# Designing a nanobody against a tail assembly chaperone

The target is a tail assembly chaperone from Streptomycetaceae.

Target sequence: MIISYTPAGGDPERYDARTLRTSEASIVARTIDKTWPQVREGLAEDDLDAMRAVVWVLRKRQDPTLRYGDFDPGVDELTTLYDKDEIEDWVDAGFALGLADPDVTVDQVVVALSGAPKSAADPDHARAYIEKCRAEAEAGKAPAGEAVPEMADAPEQTSSSPSTSRISGPSTSDSSPTS

Starting nanobody (numbered sequentially, not by an antibody scheme): QVQLQESGGGLVQAGGSLRLSCAASGSNFKYFIFGWYRQAPGKEREFVAGISSAGRTEYADSVKGRFTISRDNAKNTVYLQMNSLKPEDTAVYYCAVALSFRGGTVRELLGFPTYWGQGTQVTVSS

Predicted complex (target, then binder):
């Protein structure tokens, strides 16, 4: 999970919550009177206290004298974005879910996932990853038969999977808000 | 291959309790939102309860305070605890799953793509 902080009149800053040390996570949890699992869940829902405390602790690496009370960003200055691993997990899950329904086309899955770049820290990666999965799913629809798959009358085949569902997303448990 | 297996339906007397289960397999369910819907004979399918990937819950007004949705990520299972059952709760109960998107309510988010279980019958006798 990436936290984007855009101070008034300043340039956007990005903070990677995956880089928190255990002691820093404890400071965050105590500062906002929550458990660490509650803080992670809050980040997934743009909880202002969770975002503020995480950014504050990460800024303290460069400015150890920064007080929590003196770090008070505006409500519109903070948001969260999905990192590349989270985007890949999310897109993989979307293809696995959509293609489980035989009435759902690959194009319909792509349209349903078209919001992913807006939530991504790297929108170009999100678009590229969706296109990669789209191409793999279309290739999986080719007949599983023998030598001439481009002939229109190739036999229907069942064993080839459009394989986004076979690829587990990267491990994201330390950056994931899920309990 | 994503699959949903529902269980826990049956016949129960009014005032009784049942727990429905929905076991999910075949994908990473970390980003999934789960919901329970029901359809009584001659009626449209209606929302009962939902739980987001982050654990936020929503309930239909007709079941609020009597039904509790929960999830067990270690078992990839979603539960609907139904207490104080009434004859009007008689229906086929469906588990459904969809991806989590920001900005939606749990009730509205069983958007596309959505995958449905086969349903389990709940009958409440008076």
């Amino acid at each position: 999970m990436i936290i984007s902080y855009t101070p008034a009149g300043g340039d956007p800053e990005r903070y990677d919550a995956r880089t928190l040390r255990t002691s820093e996570a404890s400071i965050v949890a105590r500062t906002i009177d929550k458990t660490w699992p509650q803080v992670r869940e809050g980040l997934a829902e743009d909880d202002l206290d969770a975002m503020r405390a995480v950014v504050w602790v990460l800024r303290k690496r460069q400015d150890p004298t920064l007080r929590y009370g003196d770090f008070d960003p505006g409500v519109d200055e903070l948001t969260t974005l999905y990192d590349k691993d989270e985007i890949e997990d999310w897109v993989d899950a979307g293809f696995a879910l959509g293609l489980a329904d035989p009435d759902v086309t690959v194009d319909q899955v792509v349209v349903a996932l078209s919001g992913a770049p807006k939530s991504a820290a790297d929108p170009d990666h999100a678009r590229a990853y969706i296109e990669k999965c789209r191409a793999e799913a279309e290739a999986g629809k080719a007949p599983a038969g023998e030598a001439v798959p481009e002939m229109a009358d190739a036999p229907e085949q069942t064993s080839s999977s459009p394989s986004t569902s076979r690829i587990s997303g990267p491990s994201t448990s330390d950056s994931s808000p899920t309990s | 291959q994503v699959q949903l297996q529902e269980s826990g339906g049956g016949l129960v007397q009014a005032g009784g309790s049942l727990r429905l289960s929905c076991a999910a397999s075949g994908s990473n369910f970390k980003y999934f939102i789960f919901g329970w819907y029901r359809q009584a004979p001659g009626k449209e399918r209606e929302f009962v309860a939902g739980i987001s990937s982050a654990g936020r819950t929503e309930y239909a007004d007709s079941v609020k305070g009597r039904f509790t949705i929960s999830r067990d990520n270690a078992k990839n299972t979603v539960y609907l605890q139904m207490n104080s059952l009434k004859p009007e709760d008689t229906a086929v109960y469906y588990c459904a799953v969809a991806l989590s998107f920001r900005g939606g309510t749990v009730r509205e988010l069983l958007g596309f793509p959505t995958y449905w279980g086969q349903g389990t019958q709940v009958t409440v006798s008076s």

Every structure and every shift in binding described here is a computed prediction, not a measurement.

## 1. A98I

Binder A98, in CDR3, only grazes target L97. With A98I, the predicted complex seems more loosely bound. The model cannot place the mutant with confidence, so its contacts are unknown. A larger hydrophobic side chain can fill a gap beside a leucine, but this position may lack room for branched isoleucine.

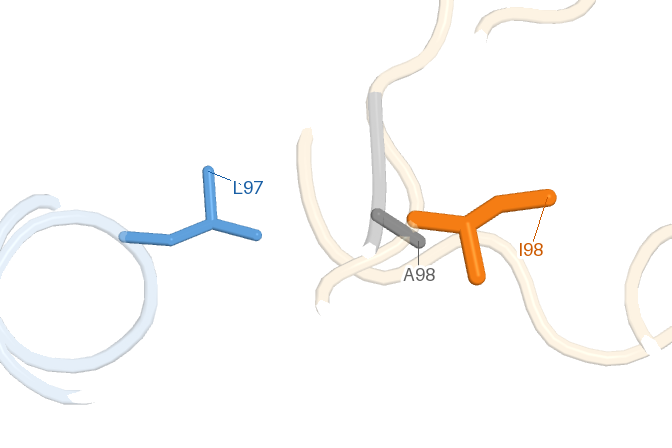
A98I laid onto the earlier pose near target L97, with the old side chain gray, the new one orange and target residues blue. These views use one predicted model apiece and draw its polar contacts as dashes; the text counts only contacts that most of the models share.

## 2. Y115G

Binder Y115, in CDR3, rests against target L97 and A100. Following Y115G, predicted binding to the target is reduced. No reliable pose emerges. Glycine probably leaves this hydrophobic patch uncovered, and it may also make the loop floppier.

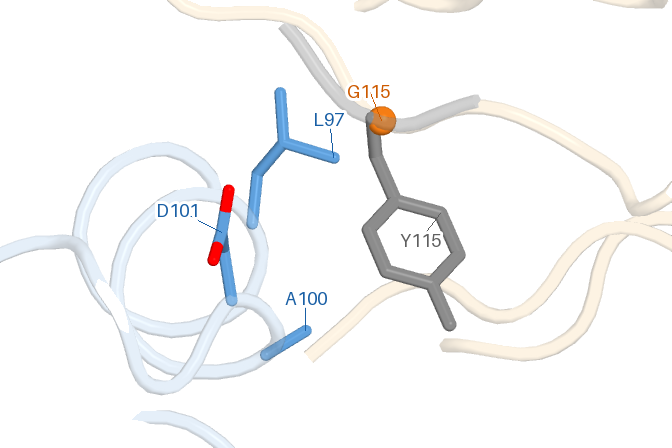
Y115G laid onto the earlier pose, with target L97, A100 and D101.

## 3. R102Y

Binder R102, in CDR3, forms a salt bridge with target D46, lies against T80 and hydrogen-bonds to its side chain and backbone. The change R102Y loosens the binder's predicted grip, and the pose becomes uncertain. Tyrosine can donate a hydrogen bond but has no positive charge, so losing the salt bridge is a likely cause.

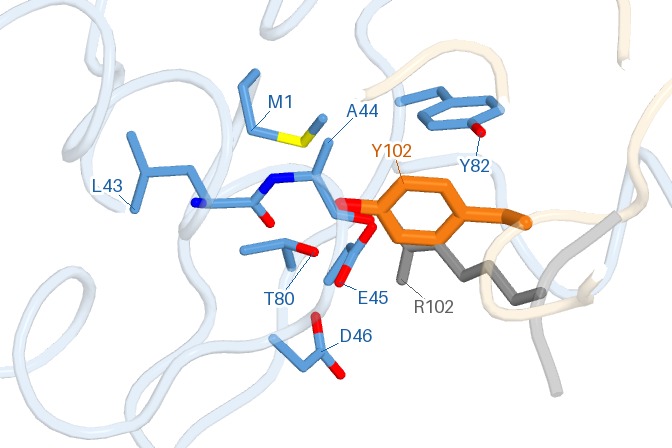
R102Y laid onto the earlier pose, with target residues including D46, T80 and Y82.

## 4. F32I

Binder F32, in CDR1, sits against A93 and L97 on a target helix. With F32I, the modelled complex seems less tightly bound. Its arrangement is too uncertain to read contacts from. Isoleucine is also hydrophobic, which suggests that the reach or flat shape of the ring matters here.

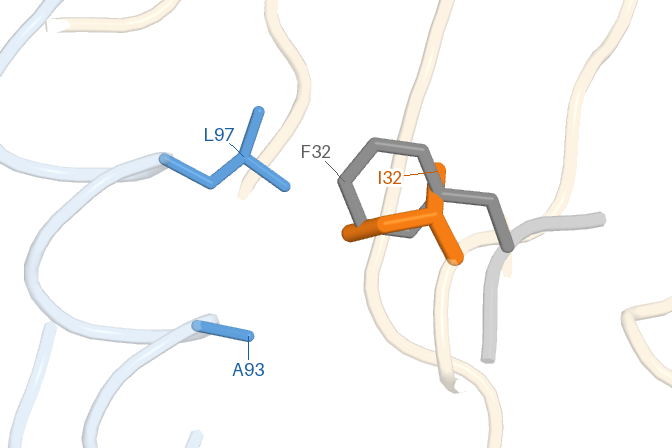
F32I beside target A93 and L97.

## 5. R102F

This mutant replaces the binder arginine that pairs with target D46 and hydrogen-bonds to T80. Following R102F, binding is predicted to weaken. The model settles on no dependable pose. Phenylalanine offers neither a charge nor a side-chain donor, and its hydrophobic surface apparently cannot compensate.

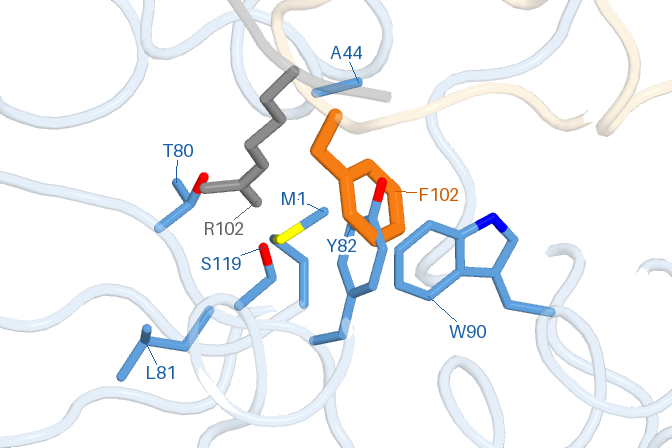
R102F laid onto the earlier pose, with target residues including T80, Y82 and W90.

## 6. Y115S

The binder is altered by Y115S, at the tyrosine covering target L97 and A100. Its predicted grip is thereby loosened, and its placement is unclear. Serine keeps a hydroxyl and is less flexible than glycine, yet both changes lose ground. The missing ring is the likeliest shared cause.

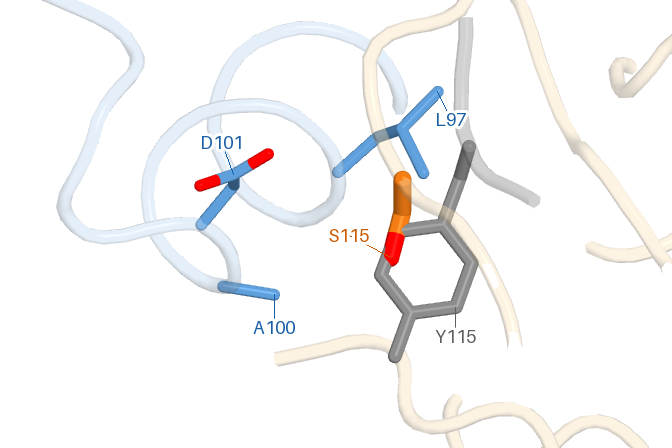
Y115S beside target L97, A100 and D101.

## 7. R102W

Here tryptophan replaces binder R102, the partner of target D46 and T80. With R102W, the complex is expected to be more loosely bound. Again there is no trustworthy pose. Tyrosine, phenylalanine and tryptophan all fall short, suggesting that aromatic bulk is a poor substitute for a flexible, positively charged side chain.

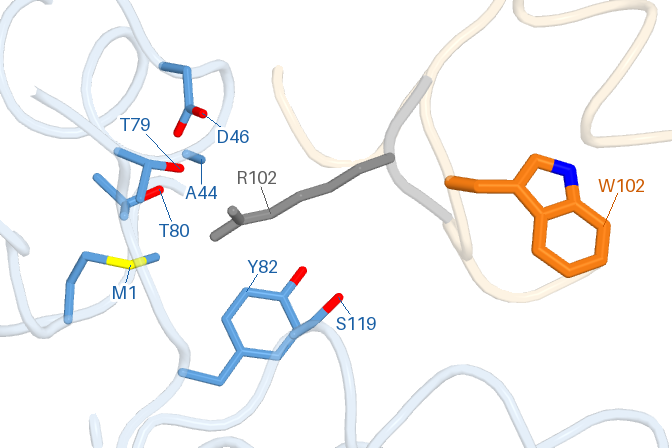
R102W laid onto the earlier pose, with target residues including D46, T80 and Y82.

## 8. S53T

Binder S53, in CDR2, has no consistent contact with the target. Following S53T, predicted binding is enhanced, and this mutant becomes the best design so far.

T53 lightly touches target E45. The binder also shifts, losing the contacts of its V2 with target A96 and its P113 with target L97. Threonine keeps the hydroxyl and adds a methyl group, which may steady the loop beside E45, but so light a contact does not fully explain the gain.

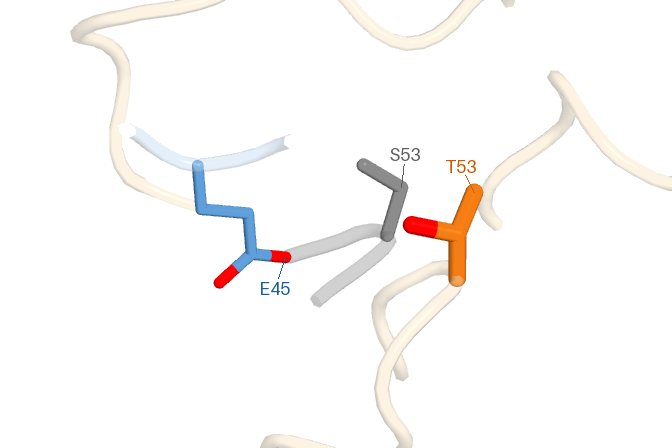
S53T beside target E45.

## 9. G103A

Binder G103, in CDR3, makes no lasting target contact. The change G103A, added to S53T, loosens the predicted grip. The mutant cannot be positioned reliably, and contacts offer no explanation. Glycine allows backbone angles that alanine disfavors, which the loop may need next to R102.

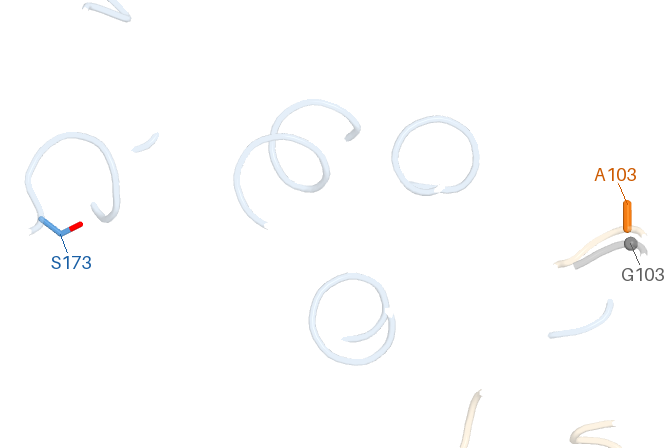
G103A with target S173.

## 10. F32N

In the best design so far, binder F32 still lies against target A93 and L97. With F32N, the predicted complex seems far more loosely bound, and its geometry is unresolved. Asparagine is small and polar, a poor match for these nonpolar side chains. Together with F32I, this suggests that both ring shape and hydrophobicity count.

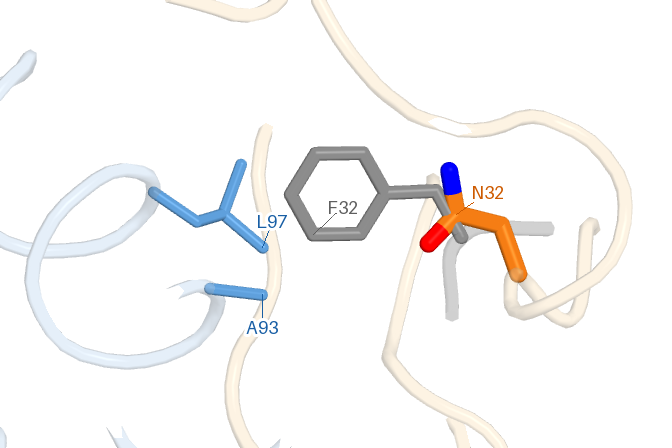
F32N beside target A93 and L97.

## 11. R102G

Binder R102 retains its bonds to target D46 and T80 and now leans on Y82. Following R102G, predicted binding is sharply reduced. The model finds no convincing placement. Glycine removes the charge, the side-chain donors and the packing surface together, and may leave CDR3 too flexible beside G103.

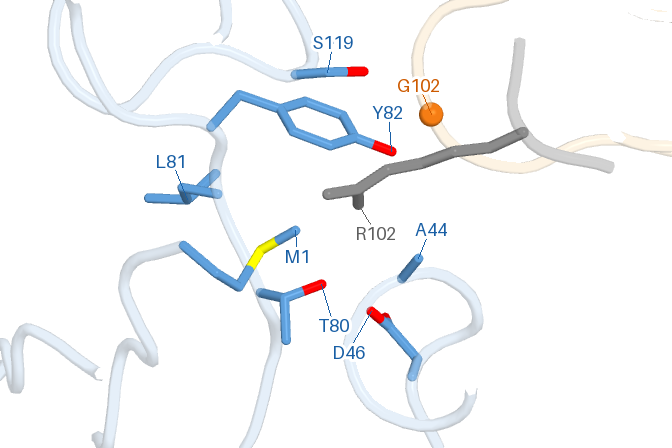
R102G with target residues including D46, T80 and Y82.

## 12. N28H

Binder N28, in CDR1, just brushes target A93. The binder is altered by N28H, and its predicted grip is thereby tightened. The best design so far now carries S53T/N28H.

H28 nestles against target D92 and A93, and the pose shifts so that binder V97 meets target L97. The imidazole ring probably covers more of the helix than asparagine does while remaining polar enough to sit beside an aspartate.

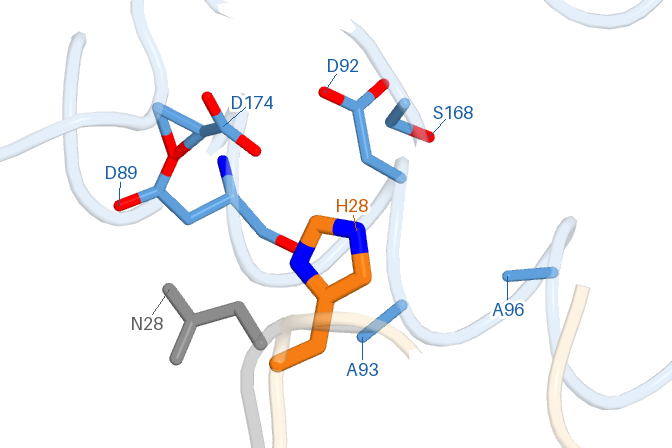
N28H, with the old binder laid onto the new pose, near target D89, D92, A93 and A96.

## 13. R102K

Binder R102 now forms its salt bridge with target D46 and hydrogen-bonds to the backbone of A44 and to both backbone and side chain of T80. With R102K, the modelled complex seems more tightly bound. The change is carried forward with S53T/N28H.

K102 keeps the D46 and T80 bonds but gives up the one to A44. As the pose shifts, the backbone of binder T53 gains a hydrogen bond to target E45. Unlike the aromatic residues and glycine, lysine preserves the positive charge, which appears to be the main requirement. Its smaller tip may let CDR2 settle more favorably against the target.

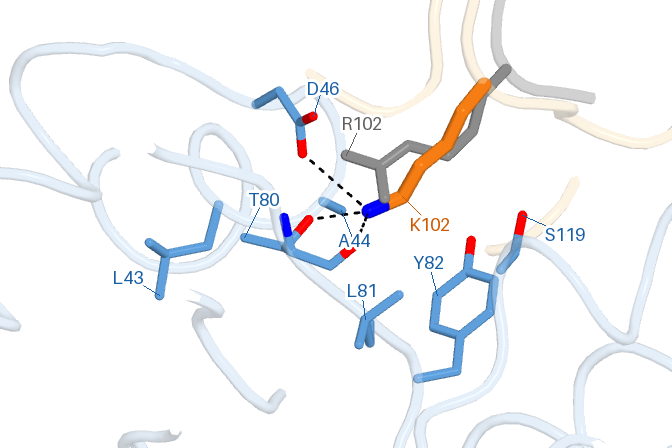
R102K with target residues including A44, D46, T80 and Y82.

## 14. A54R

Binder A54, in CDR2, fits against target E41 and E45, and its backbone hydrogen-bonds to E45. Following A54R, predicted binding is greatly reduced, so alanine stays.

R54 touches E41 but forms no salt bridge. The binder moves, and the hydrogen bonds from its residues 52, 53 and 54 to target E45 all disappear. A new contact between binder K102 and target Y82 does not make up for them. Although arginine complements the local charge, its bulk probably pushes the loop away from E45.

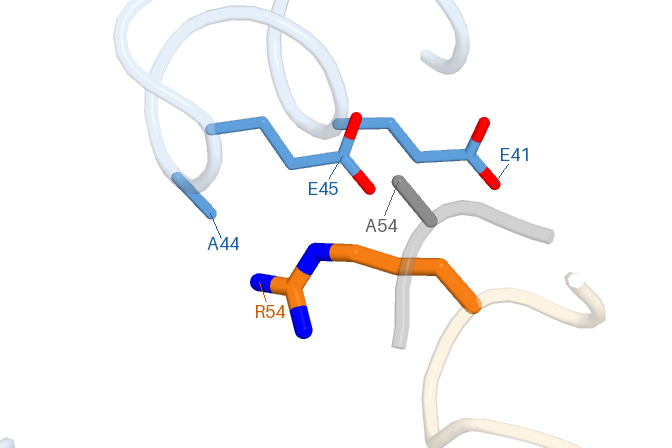
A54R beside target E41, A44 and E45.

## 15. P113L

Binder P113, in CDR3, makes only glancing contact with target A112. The change P113L leaves the predicted grip about as it was, and proline is kept.

In a shifted pose, L113 lies against target G98 and A112. The added packing may be offset by the loss of proline's rigidity, though the contacts alone do not settle this.

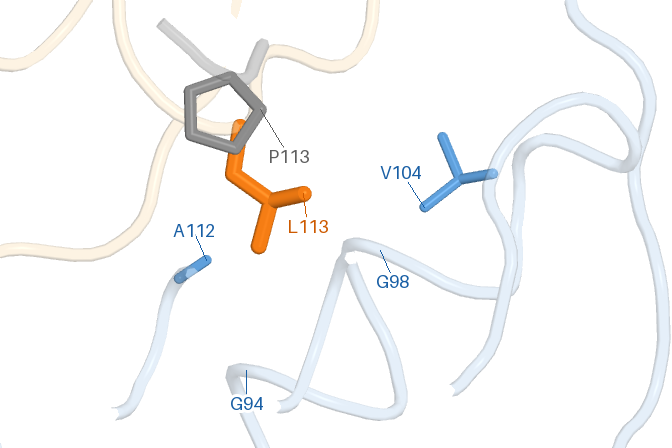
P113L, with the old binder laid onto the new pose, near target G94, G98, V104 and A112.

## The final design and what the target favors

The best design overall is N28H/S53T/R102K. It is predicted to bind far better than the starting nanobody, and its interface is modelled with confidence.

Final sequence: QVQLQESGGGLVQAGGSLRLSCAASGSHFKYFIFGWYRQAPGKEREFVAGISTAGRTEYADSVKGRFTISRDNAKNTVYLQMNSLKPEDTAVYYCAVALSFKGGTVRELLGFPTYWGQGTQVTVSS

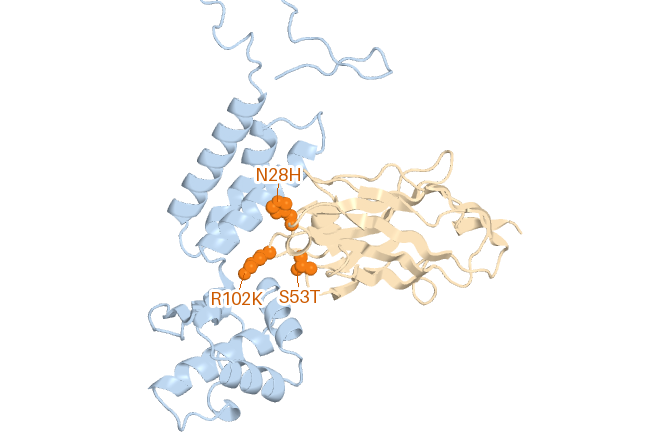
The final complex, with the target pale blue, the binder pale orange and the side chains that differ from the start as orange spheres.

The predictions favor broad, largely hydrophobic coverage of the target helix around W90, A93 and L97. Binder Y31, L99 and F101 surround target W90, while binder V2, F32, V97 and Y115 cover target L97. The rings at binder positions 32 and 115 are worth keeping, since every smaller replacement tried weakens predicted binding. At position 28, histidine is preferred to asparagine beside target D92 and A93.

At the target's acidic patch, the predictions favor a flexible, positively charged side chain at binder position 102 to reach target D46 and T80, with lysine ahead of arginine. They also favor compact residues in CDR2, where binder S52, T53 and A54 hydrogen-bond to target E45. Nearby, binder R56 pairs with target E45 and D47, and framework N73 hydrogen-bonds to target E41.

The changes to avoid, by these predictions, are aromatic residues or glycine at binder position 102 and added bulk such as A54R, A98I or G103A. Extra packing at position 113 brings no clear benefit, and a complementary charge appears to help only where it fits without disturbing the neighboring hydrogen bonds.